# Nanobody design against a LysR family transcriptional regulator from Pseudomonadota

Target sequence: MDRFLSIEAFVRVAETRSFAEAARQLGVTNSVVTHRVQQLERFIEAPLFHRSTRHVRLSEVGETYYKQCAEAVCMLTDLTAPMRG

Starting nanobody, numbered sequentially along the chain: QVKLQQSGGGLVQPGGSLRLSCAASESNGRYHRTGWYRQAPGNQRELVATITVLSDTNYADSVKGRFTISRDNAKNTVYLQMNNLEPGDTAVYYCNLEEPSSSEGYIDYWGQGTQVTVSS

All structures and binding outcomes here were predicted by a computational model, and none was measured.

## Charged and nonpolar contacts of the binder loops

Step 1 made the change E98D in the binder's CDR3, where the glutamate formed a salt bridge with target R17. Predicted affinity was essentially unchanged, and the starting design remained the parent sequence. D98 made the same salt bridge, which suggested that the negative charge mattered more than the length of the side chain.

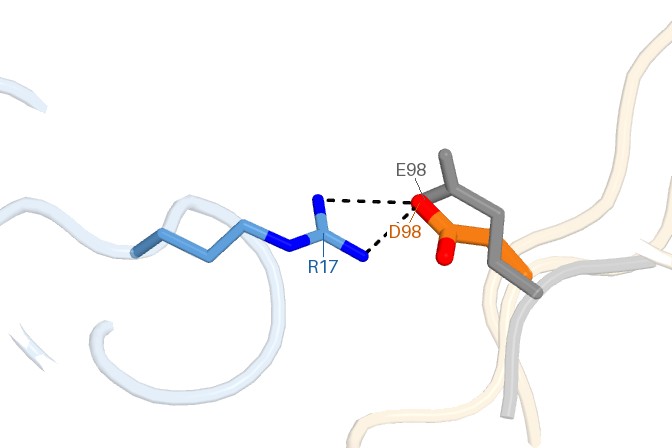
Binder change E98D beside target R17, with the old side chain in gray, the new one in orange and target residues in blue. The close-ups each come from a single predicted structure, whose polar contacts are dashed; the text counts only contacts that most of the models share.

Step 2 combined Y31D in CDR1 with S101T in CDR3. Y31 had lain against target A70, E71 and C74, while S101 only grazed target R57, L58 and E63. The pair was predicted to be harmful and was dropped. No reliable binding pose emerged. Replacing an aromatic ring with a carboxylate near target E71 may have cost packing and added repulsion, although S101T could also have contributed.

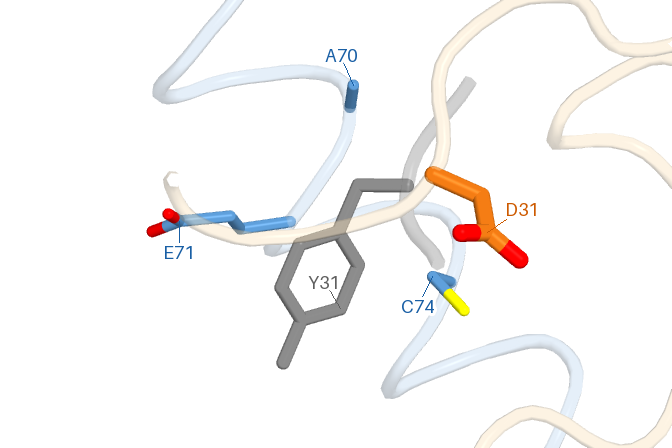
Y31D with target A70, E71 and C74.

In step 3, S101N was paired with S102D. Unlike its lightly engaged neighbor, binder S102 was closely held: its backbone hydrogen-bonded to target R57 and E63, its side chain also bonded to E63, and it rested on L58, S59 and E60. The calculation disfavored this variant and could not place it with confidence. An aspartate between target E60 and E63 would plausibly be repelled, but the two changes were not separated.

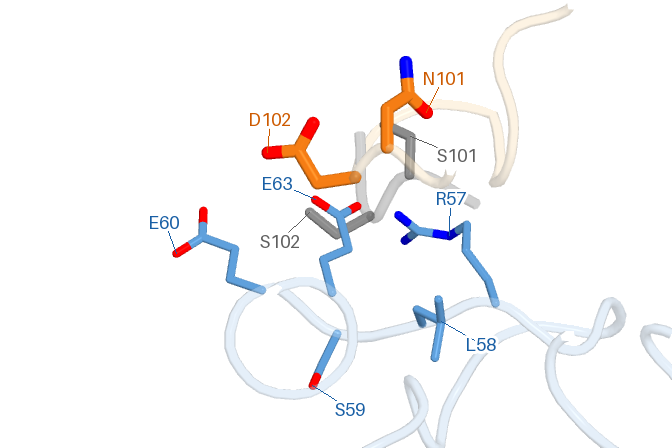
S102D and S101N with target R57, L58, S59, E60 and E63.

Step 4 introduced L54I in CDR2 and S103T in CDR3. The leucine had nestled against target E8, R12 and V73, whereas S103 just brushed target R57. Predicted affinity fell, and the parent sequence was kept. The modelled complex was too uncertain for contacts to be read. Isoleucine branches closer to the backbone than leucine and may have fitted this helical surface less well.

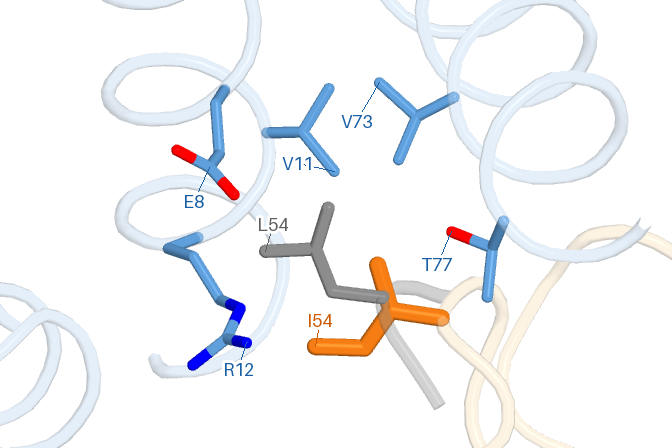
L54I with target E8, V11, R12, V73 and T77.

E99Q and P100Q followed together in step 5. Binder E99 had made marginal contact with target K67, and P100 had sat against target Y66. This variant scored below the parent sequence in the prediction, with no dependable pose. Proline both stiffens a loop and offers a nonpolar ring to aromatic neighbors, so its loss was a plausible cause, though a negative charge near target K67 was removed as well.

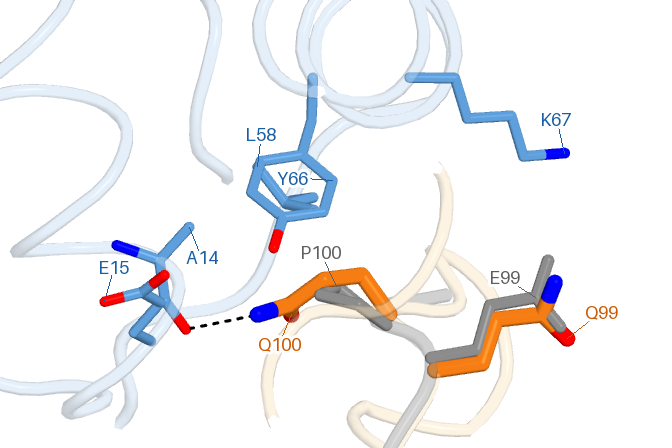
P100Q and E99Q with target A14, E15, L58, Y66 and K67.

## The surroundings of target E15 and the loop edges

Step 6 tested R33T in CDR1, where the arginine had only skimmed target E15. The change was predicted to be harmless but brought no clear gain, so it was not carried forward. T33 hydrogen-bonded to target E15, and binder T52 settled against the same residue. These added contacts may simply have offset the loss of a positive charge near the glutamate.

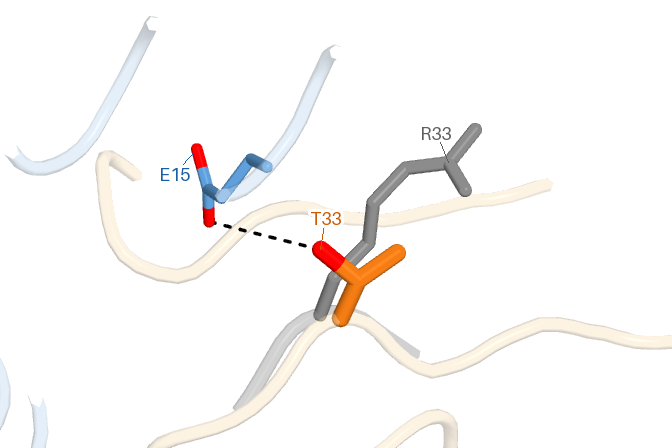
R33T with target E15.

Step 7 joined P100N to S103E, replacing the proline that lay on target Y66 and the serine at the fringe of target R57. The combination was computed to be unfavorable and was discarded. Its position on the target could not be established. As in step 5, a polar amide had replaced the proline, which was consistent with a need for the ring, but again a second change clouded the interpretation.

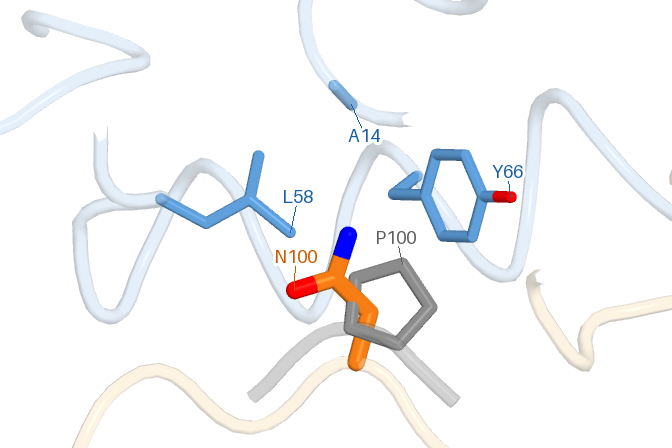
P100N with target A14, L58 and Y66.

In step 8, T52A in CDR2 accompanied S103T. The old residues had made only glancing contacts, T52 with target E15 and S103 with target R57. Predicted affinity held level, and the parent sequence stood. A52 and T103 stayed just as loosely engaged with the same partners. Because S103T was tolerated here, L54I became the likelier source of the loss in step 4.

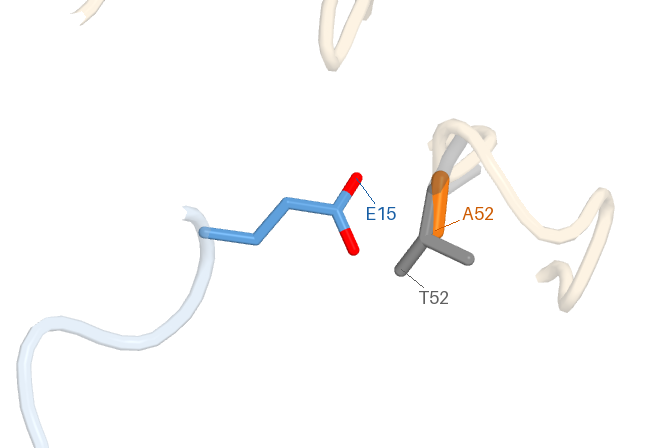
T52A with target E15.

Step 9 brought together H32S in CDR1 and S102I. H32 had been at the very edge of target Y66, while S102 made its hydrogen bonds to target R57 and E63. The calculation disfavored the pair, which was set aside. No convincing complex was obtained. A bulky, branched side chain at binder position 102 may have pushed the backbone away from its partners, although an effect of H32S could not be excluded.

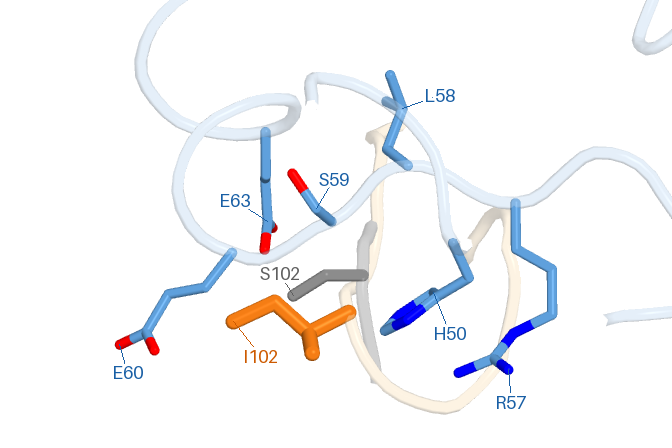
S102I with target H50, R57, L58, S59, E60 and E63.

Step 10 made the single change S55N in CDR2, at a serine with only faint contact to target T77. It was computed to be neutral and was not adopted. N55 approached T77 no more closely, suggesting that this peripheral position had little preference between the two small polar residues.

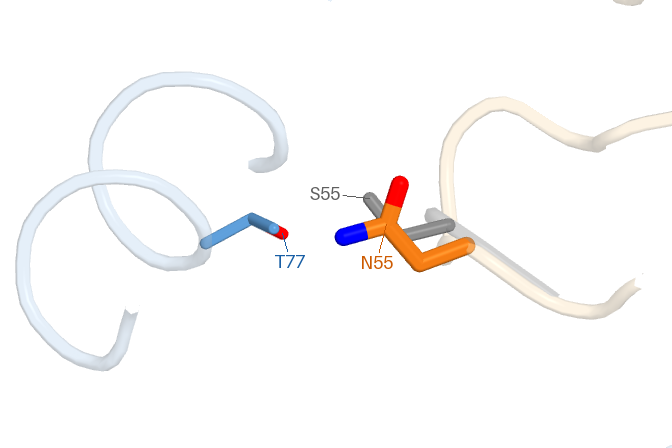
S55N with target T77.

## The CDR3 tip and the aromatic positions

S102G was examined alone in step 11, removing the side chain that had hydrogen-bonded to target E63 within the site formed with R57 to E60. Predicted affinity fell, leaving the parent sequence in place. The model found no trustworthy pose, and here the loss could be assigned to one position. Glycine has no side-chain carbon to pack and makes a loop more flexible, either of which could have unsettled the backbone hydrogen bonds.

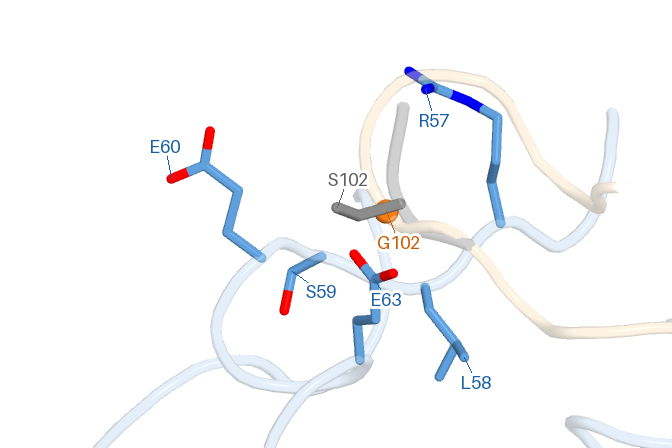
S102G with target R57, L58, S59, E60 and E63.

Step 12 combined R33Y with Y106F in CDR3. R33 had touched target E15 only lightly, while Y106 had hydrogen-bonded to the backbone of target A14 and leaned on R17. Together the changes were predicted to be harmful, and neither was kept. The pose was unresolved, so contacts offered no explanation. The new ring at binder position 33 may have crowded the interface, or the ring at 106 may have been poorly accommodated without its hydroxyl.

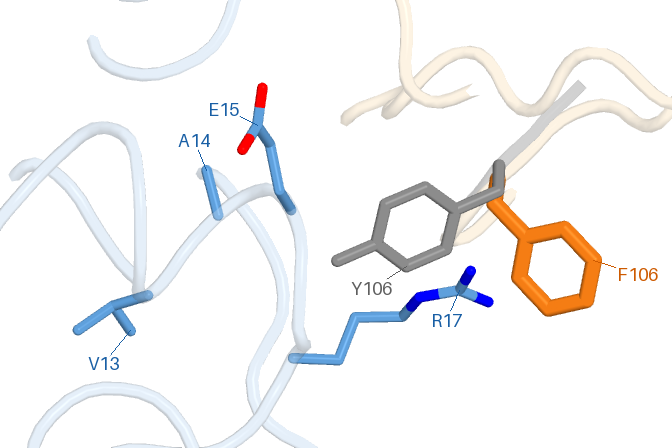
Y106F with target V13, A14, E15 and R17.

In step 13, D56E in CDR2 was coupled with S102F. D56 had formed a salt bridge with target R12, and S102 had been bonded to target R57 and E63. The variant scored below the parent sequence in the calculation and could not be positioned reliably. Glutamate preserved the charge, whereas phenylalanine added considerable bulk at a close contact. Crowding at binder position 102 was therefore the more natural explanation, though it was not tested alone.

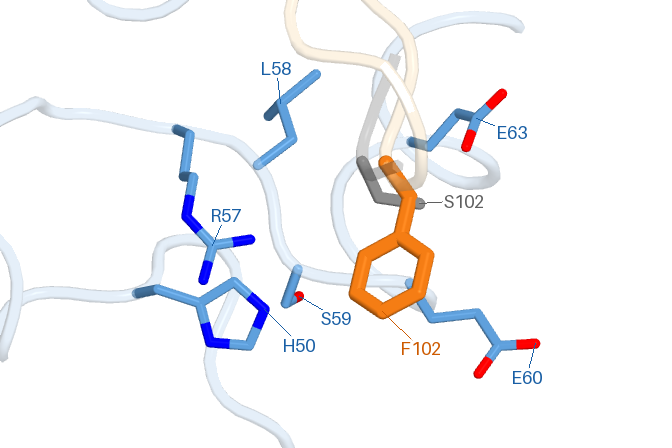
S102F with target H50, R57, L58, S59, E60 and E63.

Step 14 paired T52Y with S102A. T52 had scarcely reached target E15, while S102 had used both its backbone and its hydroxyl to engage target E63. Predicted affinity rose, and this variant became the parent sequence. Y52 lay against target R12 and E15 and hydrogen-bonded to Q25. A102 packed against target E60 and E63 and kept the backbone bond to E63. The tyrosine probably covered surface that threonine could not reach, while a methyl group appeared sufficient at position 102, but the credit could not be divided.

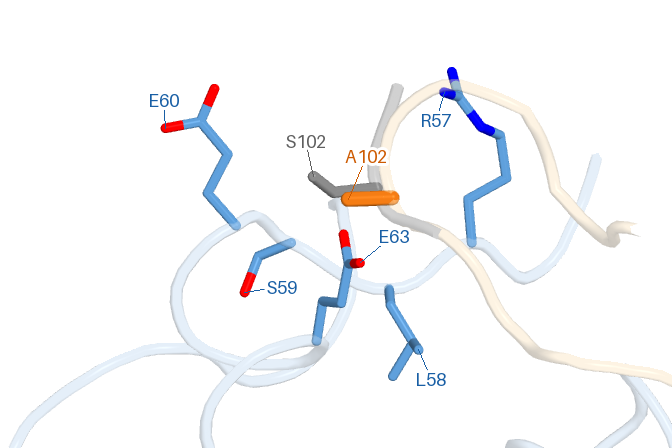
S102A with target R57, L58, S59, E60 and E63.

## CDR1 and the face of CDR3 near target R17

Step 15 introduced G29I in CDR1, at a glycine with no persistent contact to the target. The change was predicted to be helpful and joined the parent sequence. I29 made no lasting contact either, but other binder residues shifted. Y52 gained packing with target T16, L54 with R12 and D56 with Q25. Meanwhile Y31 lost target A70, V53 lost V11, and Y52 gave up its hydrogen bond to Q25. These exchanges did not clearly explain the gain, which may have come from restricting the shape of CDR1.

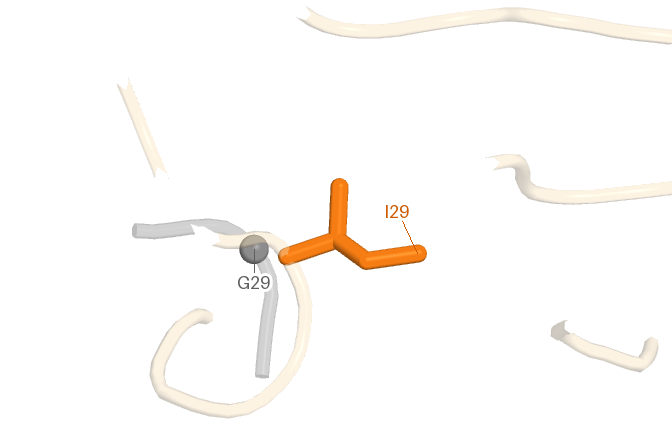
G29I, with no target residue near enough to be drawn.

In step 16, E98D was tried again, this time with Y106A. E98 had been salt-bridged to target R17, and Y106 had rested on that arginine while bonding to the backbone of target A14. The pair was computed to be favorable, and both changes entered the parent sequence. D98 preserved the salt bridge, A106 hardly reached R17, and binder P100 now packed against target A14. Removing the large ring may have let CDR3 settle closer. The neutral result for E98D in step 1 pointed toward Y106A, although that test had used an earlier parent sequence.

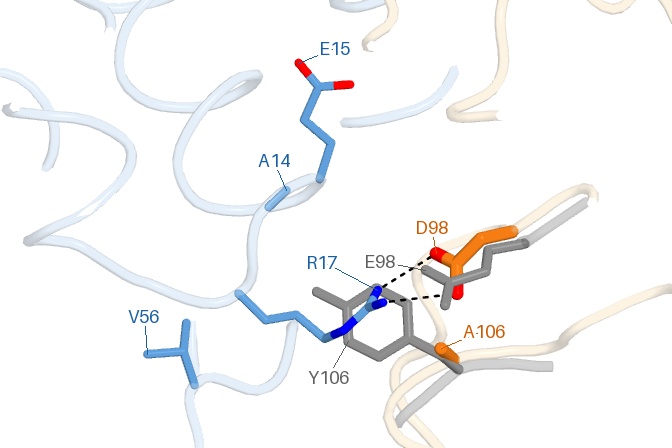
Y106A and E98D with target A14, E15, R17 and V56.

Step 17 applied Y52T and A102S, restoring both starting residues. Y52 had been lying on target E15 and T16, while A102 made backbone hydrogen bonds to target R57 and E63 and packed against S59, E60 and E63. Predicted affinity fell sharply, and the reversal was rejected. S102 regained its side-chain bond to target E63 and binder V53 gained contact with target A70, but T52 only grazed R12 and E15. Binder D56 also lost target Q25, and P100 lost L58. The extra hydrogen bond apparently could not make up for the lost packing, though the two positions again changed together.

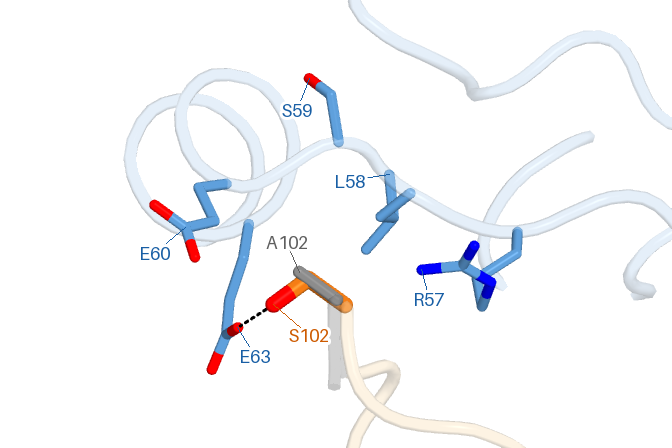
A102S with target R57, L58, S59, E60 and E63.

Step 18 combined S101D with A106F. Both old residues had been loosely engaged, S101 with target R57, L58 and E63, and A106 with target R17. The calculation strongly disfavored the pair, and the parent sequence was retained. D101 placed a negative charge close to target E63, and F106 packed against target A14, R17 and L58. Binder P100 lost target A14 and L58 while gaining E63, and D56 lost Q25. Charge repulsion and displacement of the proline by the ring were both plausible causes.

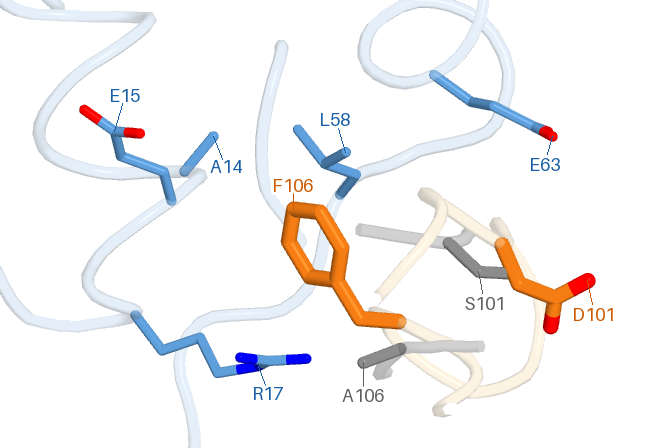
A106F and S101D with target A14, E15, R17, L58 and E63.

## The interface as a whole

The best design came from step 16 and carried G29I, T52Y, E98D, S102A and Y106A. Its predicted affinity was far above that of the starting nanobody, and its modelled interface was of moderate confidence.

Final sequence: QVKLQQSGGGLVQPGGSLRLSCAASESNIRYHRTGWYRQAPGNQRELVATIYVLSDTNYADSVKGRFTISRDNAKNTVYLQMNNLEPGDTAVYYCNLDEPSASEGAIDYWGQGTQVTVSS

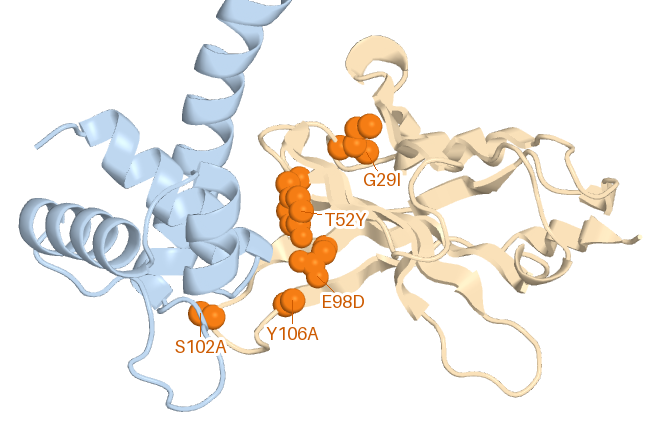
The whole final complex, with the target in pale blue, the binder in pale orange and side chains that differ from the start as orange spheres.

The predictions favored a binder that met the target's charges with opposite ones: D56 against target R12, an aspartate or glutamate at 98 against target R17 and, in the final model, R30 against target D78. Along the target's helices, they favored broad packing from binder Y31 on E71 and C74, Y52 on E15 and T16, and L54 on E8, R12 and V73. The backbone of binder V53 added a hydrogen bond to target E15. Isoleucine was preferred to glycine at binder position 29, apparently through an indirect effect.

In CDR3, the predictions favored compact residues. Binder P100 lay against target A14, L58 and Y66, with alanine at 106 probably leaving it room. Position 102 appeared to need a small side chain, alanine in the best design, so that its backbone could bond to target R57 and E63. Glycine at 102 was disfavored on its own. The other features to avoid were inferred from paired changes: bulk at 102, loss of P100 or Y52, phenylalanine at 106, isoleucine at 54, and aspartate at 31, 101 or 102, where it would face the target's glutamates.